# Tuning a minibinder against a Pectinatus universal stress protein

The target is a nucleotide-binding universal stress UspA family protein from Pectinatus.

Target sequence: MREIKSILVPIDGSVHSERALEQAIYIAGLSQAELVVLYVIDLNTAVSAVERMSLDTYVPDDIDKEGKRVLEQAKKKVSAAKREASYVLKIGDPSKMILKYSKDKKSDLIVMGSRGLGTIKQIIMGSVSQYLVSRADCPVLIVR

Starting binder: DDEEDEDIEYDEDIEYLKEVLSQLREFLKNLDEEGLERLSEEIARRAGYFDPDFVEVLYRIEDIAAEKLALKIELEEERRRQ

A model of the two together, with the target as the first chain:
Amino acid sequence: MREIKSILVPIDGSVHSERALEQAIYIAGLSQAELVVLYVIDLNTAVSAVERMSLDTYVPDDIDKEGKRVLEQAKKKVSAAKREASYVLKIGDPSKMILKYSKDKKSDLIVMGSRGLGTIKQIIMGSVSQYLVSRADCPVLIVR
Amino acid sequence: DDEEDEDIEYDEDIEYLKEVLSQLREFLKNLDEEGLERLSEEIARRAGYFDPDFVEVLYRIEDIAAEKLALKIELEEERRRQ
Repeated sequence: MREIKSILVPIDGSVHSERALEQAIYIAGLSQAELVVLYVIDLNTAVSAVERMSLDTYVPDDIDKEGKRVLEQAKKKVSAAKREASYVLKIGDPSKMILKYSKDKKSDLIVMGSRGLGTIKQIIMGSVSQYLVSRADCPVLIVR
Repeated sequence: DDEEDEDIEYDEDIEYLKEVLSQLREFLKNLDEEGLERLSEEIARRAGYFDPDFVEVLYRIEDIAAEKLALKIELEEERRRQ
């Protein structure tokens, strides 16, 4: 049975990821585990921003602006609960990056939303959560 | 107390892409072949350090810069014929 000392919480600003963060904060309080809050800038979003450049002279300002905003909001929530966390900003494929990060840091538990931004209502579980459930080396708690 | 240790662990790939976009911004101010060459050399120098999907984004940026310069040259040629 694995002791929970490190909890990884992937977030993207969606309602489901916010619920996942709230659940992770509660579990960390019970277990005294470290929280790591991870935002991954989706490479496809970066591609779309670059394609808009071909239409005019627009150059994207800050590709990391949304990620920083979402992480700052998470920090306020964690701090309000009188907890500490590490905040991580990456760019790439979300599924692969979350998996890689969890393995590299030896996360004991991943707590994530069932769906993310852009997942339609008819889909029970998004592609990122499905990928992590099938491939992670540690338990994955899916928060609906 | 050392709480000022960075709150955010930052992917160096993000910083590099921001730098490339900054160089593109400077290129667009002058729109000349020398500026395009500098941008292309920077991308080529570092392309081997990144995964293929990220490299594709960098080359798309280069293509866009080349398209903007080519358009400028064509418009200037049109005006000279008047």

All structures and outcomes here were computed, with each design judged at its predicted interface, and none was measured.

## 1. D7E + R60M

The binder's loop residue D7 made a salt bridge with target K75 and a backbone hydrogen bond with target Y87. R60, in its third helix, paired with target E51. Replacing both gave a far poorer predicted binder, with no reliable placement on the target. Methionine cannot form a salt bridge and glutamate reaches farther than aspartate, so either pairing may have suffered.

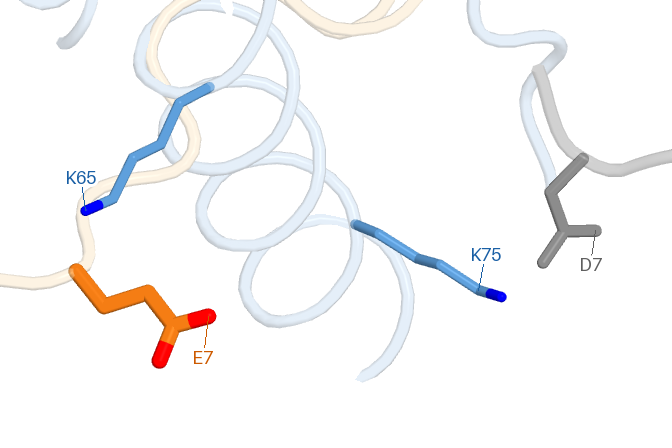
D7E overlaid on the earlier pose near target K65 and K75, with the old side chain gray, the new one orange and target residues blue. These views use one predicted model apiece and draw its polar contacts as dashes; only those that persist from model to model count as bonds in the text.

## 2. D11H + L17V + L24G + L28Y

Binder D11 hydrogen-bonded to the backbone of target L89 and I91 and rested on K90. In the first helix, L17 touched target I63, L24 met M53 and V59, and L28 grazed T57 and V59. Computed binding fell sharply, and the pose became uncertain. Glycine removes packing surface and tends to destabilize helices, making L24G one suspect among the four.

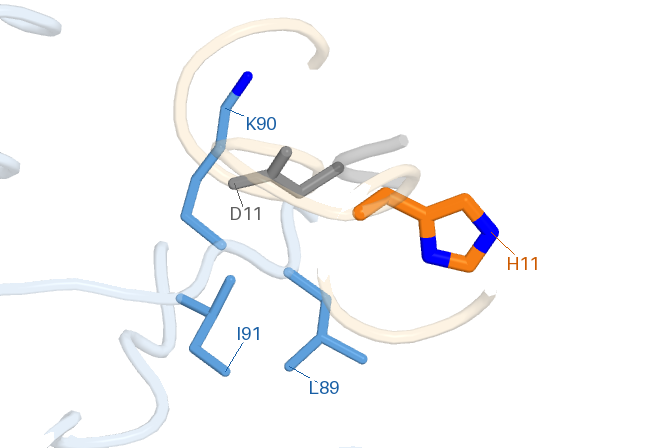
D11H overlaid on the earlier pose beside target L89, K90 and I91.

## 3. E62M

E62, in the binder's third helix, had no lasting contact with the target. The replacement left predicted binding about the same and was not kept. Methionine made no steady contact either, which probably explains why losing the charge mattered so little.

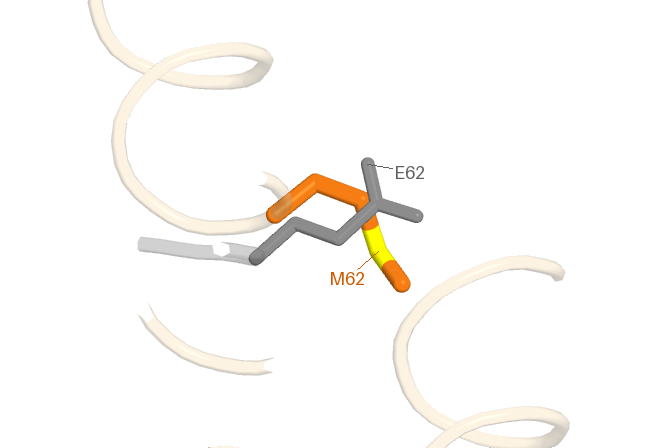
E62M, with no target residue close enough to draw.

## 4. K18H + L24V + L28A + D53V

Binder K18 formed salt bridges with target D62 and D64. L24 lay against target M53 and V59, L28 brushed T57 and V59, and binder D53 skimmed L43. This variant was predicted to bind worse. H18 only grazed the acidic loop, V24 kept M53 alone, and binder I14 and L21 lost their contacts with target I63 and V59, respectively. Shortening several side chains at once probably loosened the first helix's grip.

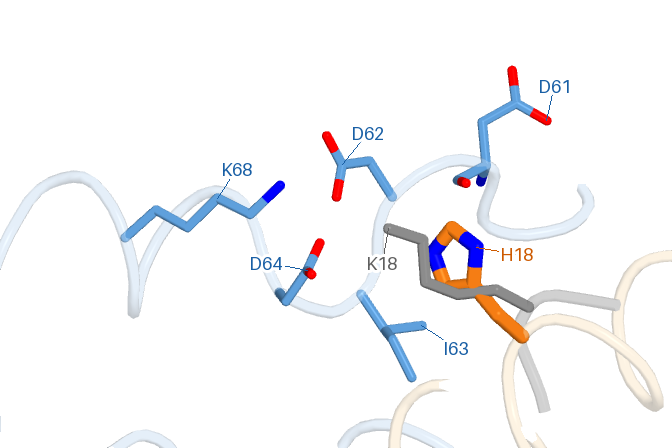
K18H beside target D61, D62, I63, D64 and K68.

## 5. K29Y

K29, in the binder's first helix, made no steady target contact. Tyrosine here was predicted to strengthen binding, and the variant became the running best. Y29 had no steady partner either, but contacts shifted elsewhere: binder D5 paired with target K68, L17 reached A46, and L21 traded V59 for M53. The benefit may have come indirectly, from a reseated helix.

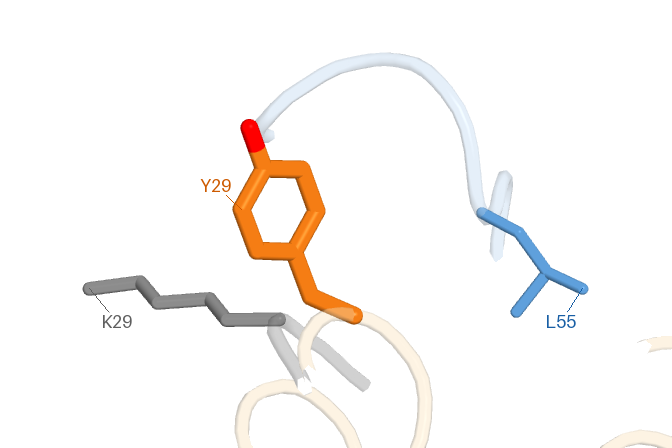
K29Y near target L55, with the old binder overlaid on the new pose.

## 6. D11E + I14T + D53E + V57H

Binder D11 held the target strand at L89 and I91, while I14 nestled among I41, L89, K90 and I91. Binder D53 now paired with target K96, and V57 touched L43. Together the replacements were expected to hurt badly, and no dependable pose emerged. Putting polar threonine and histidine against hydrophobic surfaces was a plausible cause, though neither was tested alone.

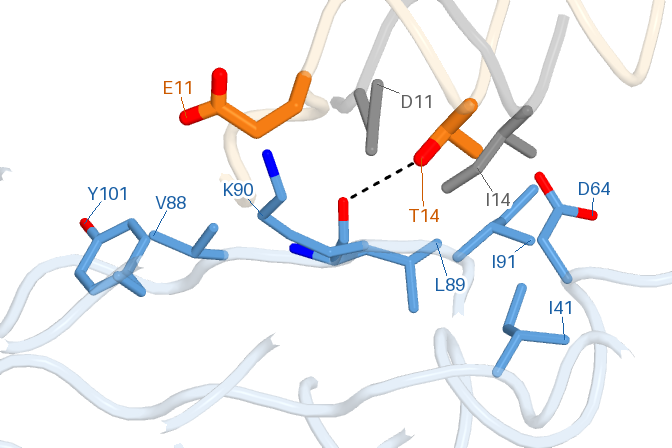
I14T and D11E with target I41, D64, V88, L89, K90, I91 and Y101.

## 7. D7N + Y10E + I14M + D53Q

Binder D7 and D53 formed salt bridges with target K75 and K96. Y10 hydrogen-bonded to target D64 and K68 and leaned on L89, and I14 sat by I41 and the L89–I91 strand. The result was a much poorer predicted binder.

The neutral amides gave up both salt bridges. E10 paired with target K68 but brought its negative charge close to D64, M14 lost K90 and I91, and binder D11 lost its backbone bond to L89. The loop's hold on the strand appeared to have weakened.

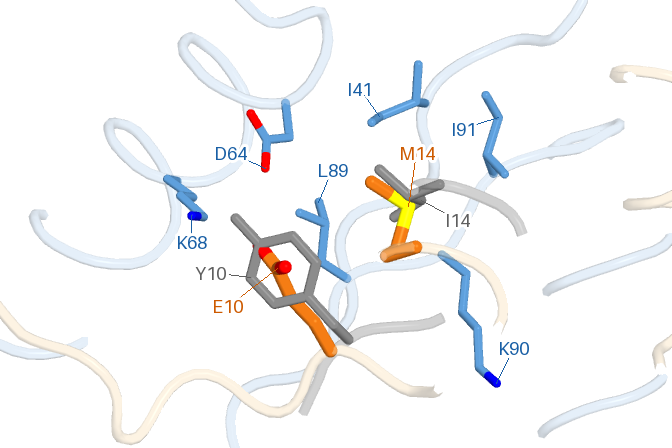
I14M and Y10E among target I41, D64, K68, L89, K90 and I91.

## 8. R60E

In the running best, binder R60 lay against target V47. This single replacement sent computed binding far down and left the pose unresolved. Glutamate offers less hydrocarbon for packing than arginine, and it may also have been repelled by target E51, the arginine's partner in the starting design.

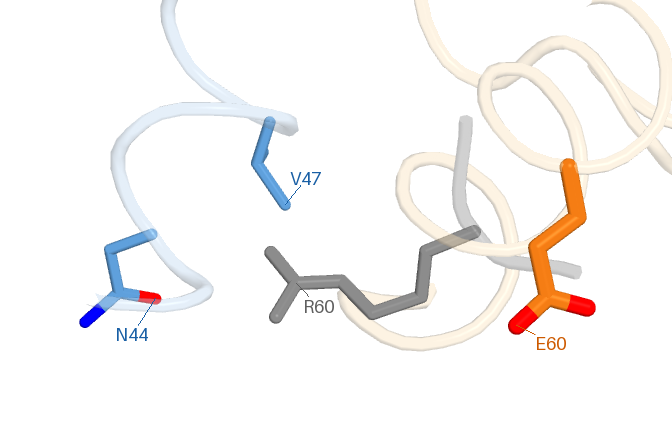
R60E overlaid on the earlier pose near target N44 and V47.

## 9. L17I

Binder L17 contacted target A46 and I63. Its isomer made a better predicted binder and was carried forward. I17 kept A46 and exchanged I63 for I91, while binder Y10 lost its hydrogen bond to target K68. With size and hydrophobicity essentially unchanged, branching closer to the backbone probably gave a better fit.

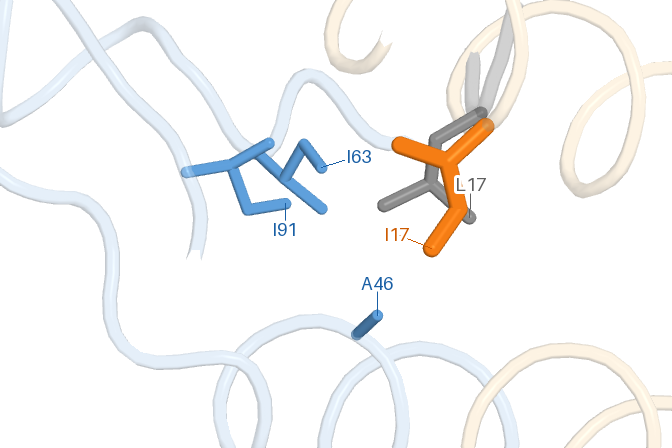
L17I among target A46, I63 and I91.

## 10. S22R + R60E

Binder S22 just reached target Y58, and R60 still rested on V47. The pair was predicted to weaken binding. R22 found no steady partner, and E60 sat near the like-charged target E51, supporting the repulsion suspected in trial 8. The first helix's contacts also shifted from target A46 and M53 toward I63 and V59.

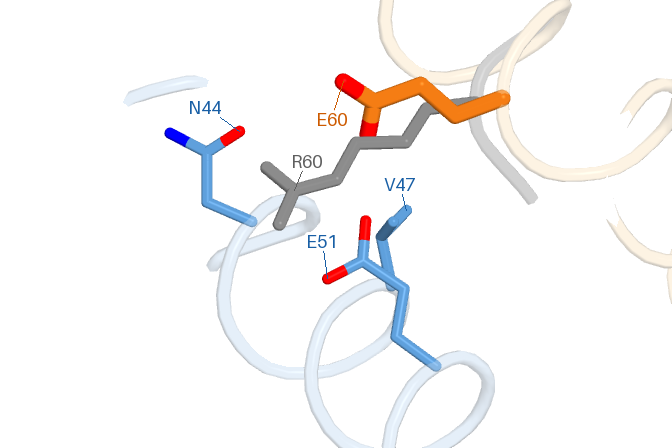
R60E beside target N44, V47 and E51.

## 11. D7G + D11S

Binder D7 paired with target K75, while D11 made a backbone bond to L89 and lay against K90. Computed binding went down. S11 preserved both contacts, but G7 lost the salt bridge and only brushed target Y87. Added loop flexibility, or the removal of two acids near target lysines, could have been responsible.

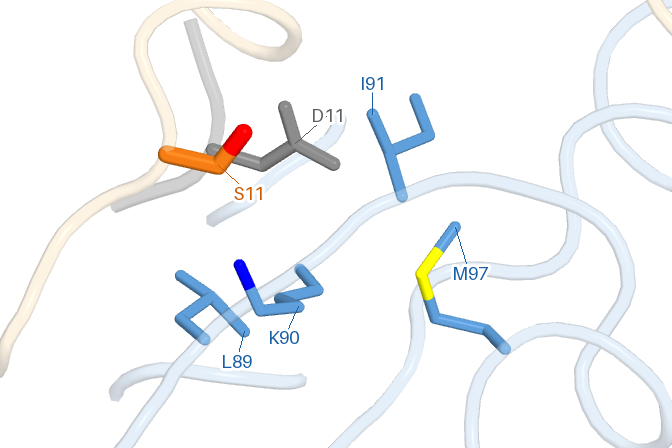
D11S with target L89, K90, I91 and M97.

## 12. I14V + L31G

Binder I14 touched target I41, D64, L89, K90 and I91, whereas L31, in a loop, had no steady partner. The variant was predicted to bind better and became the running best. V14 shed only the contact with acidic D64, and G31 stayed clear of the target. Binder I8 gained target K68, D11 formed a salt bridge with K90, and L71 reached L55. The smaller valine may have let the neighboring loop settle, although glycine could have contributed.

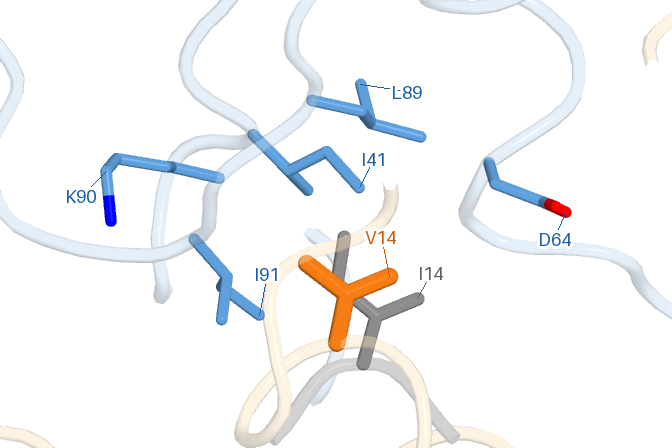
I14V among target I41, D64, L89, K90 and I91.

## 13. L21I + V57T

Binder L21 lay against target M53 and I63, and V57 against L43. These replacements were expected to help, and both were kept. I21 retained I63 and swapped M53 for A46 and V50, while the similarly shaped T57 still touched L43. Better seating of I21 on the hydrophobic target helix was a plausible explanation, though it was not tested separately.

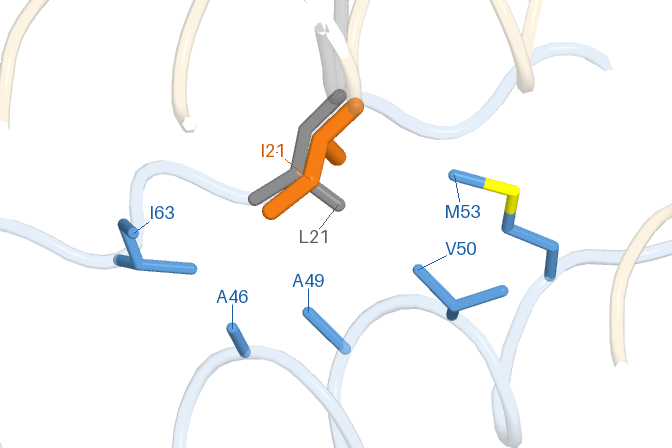
L21I with target A46, A49, V50, M53 and I63.

## 14. Y10V + K18V + E26L + L28I

Binder Y10 leaned on target K68 and L89. K18 touched I63 and paired with D64, but also sat near the target's positive K68. E26 grazed target Y58, and L28 met M53. Computed binding went up, making this the running best.

V10 kept L89, V18 rested on D64, L26 settled against Y58, and I28 moved to L55. Binder I21 also reached target M53, and K72 paired with D56. New hydrophobic packing and relief of the lysine repulsion may together have outweighed the salt bridge lost at position 18.

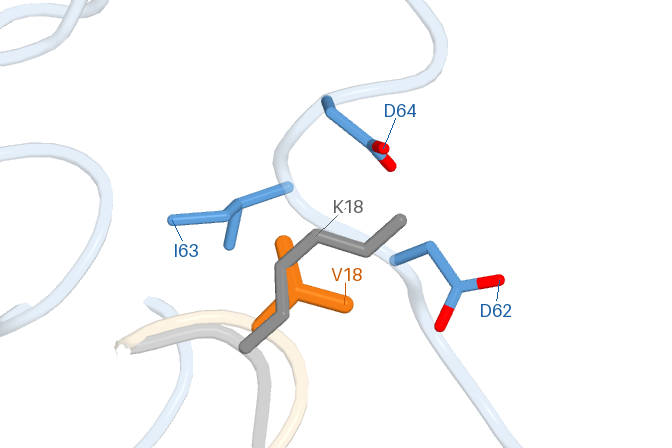
K18V beside target D62, I63 and D64.

## 15. D7R

Binder D7 still lay against target K75 in a salt bridge. Reversing its charge made no appreciable difference to predicted binding, so the running best stood. R7 merely skimmed K75 and Y87, while the backbone of binder E6 picked up a hydrogen bond to K75, perhaps compensating. The salt bridge thus looked dispensable here, which cautions against blaming position 7 alone for trials 1, 7 and 11.

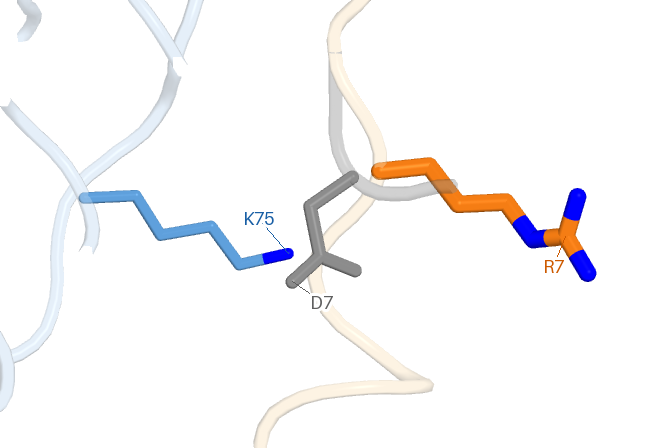
D7R beside target K75.

## 16. D53W + K72N

Binder D53 paired with target K96. K72 touched target L55, hydrogen-bonded to its backbone and formed a salt bridge with D56. The variant was a poorer predicted binder. W53 spread across target L43, D93 and K96, N72 kept only its packing against L55, and binder L26 lost target Y58. Tryptophan's extra surface apparently did not repay the lost charge pairs and hydrogen bond.

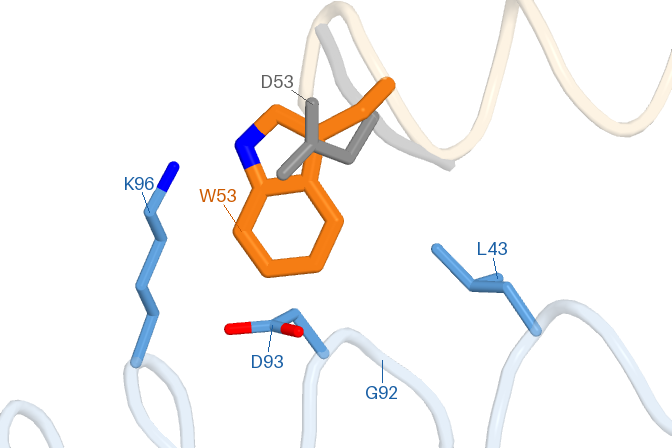
W53 in place of D53, with target L43, G92, D93 and K96.

## The final design

The best design overall came from trial 14 and was predicted to bind far better than the start, with a confidently modelled interface. It carried Y10V + I14V + L17I + K18V + L21I + E26L + L28I + K29Y + L31G + V57T.

Final binder: DDEEDEDIEVDEDVEYIVEVISQLRLFIYNGDEEGLERLSEEIARRAGYFDPDFVETLYRIEDIAAEKLALKIELEEERRRQ

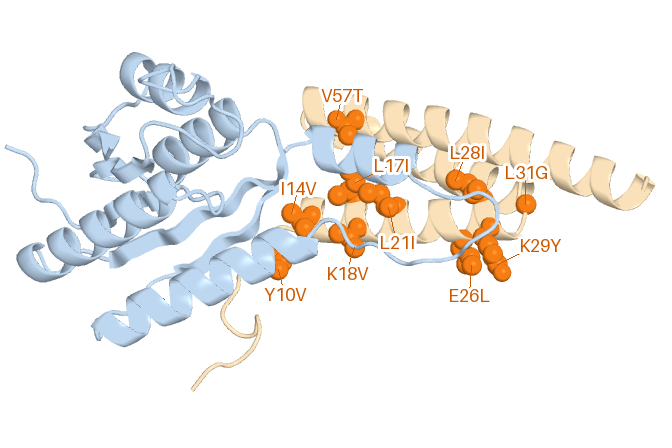
The final complex, with the target pale blue, the binder pale orange and side chains that differ from the start as orange spheres.

## What this target wants

The predictions favored compact, branched hydrophobic side chains along the binder's first helix. V14 fitted against target I41, L89 and I91, I17 against A46 and I91, and I21 among A46, V50, M53 and I63. Farther along, R25, L26, I28 and Y29 covered the target loop from M53 to D61. In the third helix, F54, T57, I61 and I64 packed across target I91, L43, V47 and V50.

Around this core, the models favored backbone pairing of binder E9 and D11 with the target's Y87–L89 strand, plus complementary charges. Acidic binder residues 5, 11 and 53 faced target K68, K90 and K96, basic 72 and 79 faced target D56, and arginine suited position 60. Positions 7 and 62 each tolerated a very different side chain.

The clearest thing to avoid was an acid at binder position 60, near target E51. The predictions also disfavored combinations that put threonine or methionine at 14, shrank L24, or removed several salt bridges at once, though those replacements were never tested singly.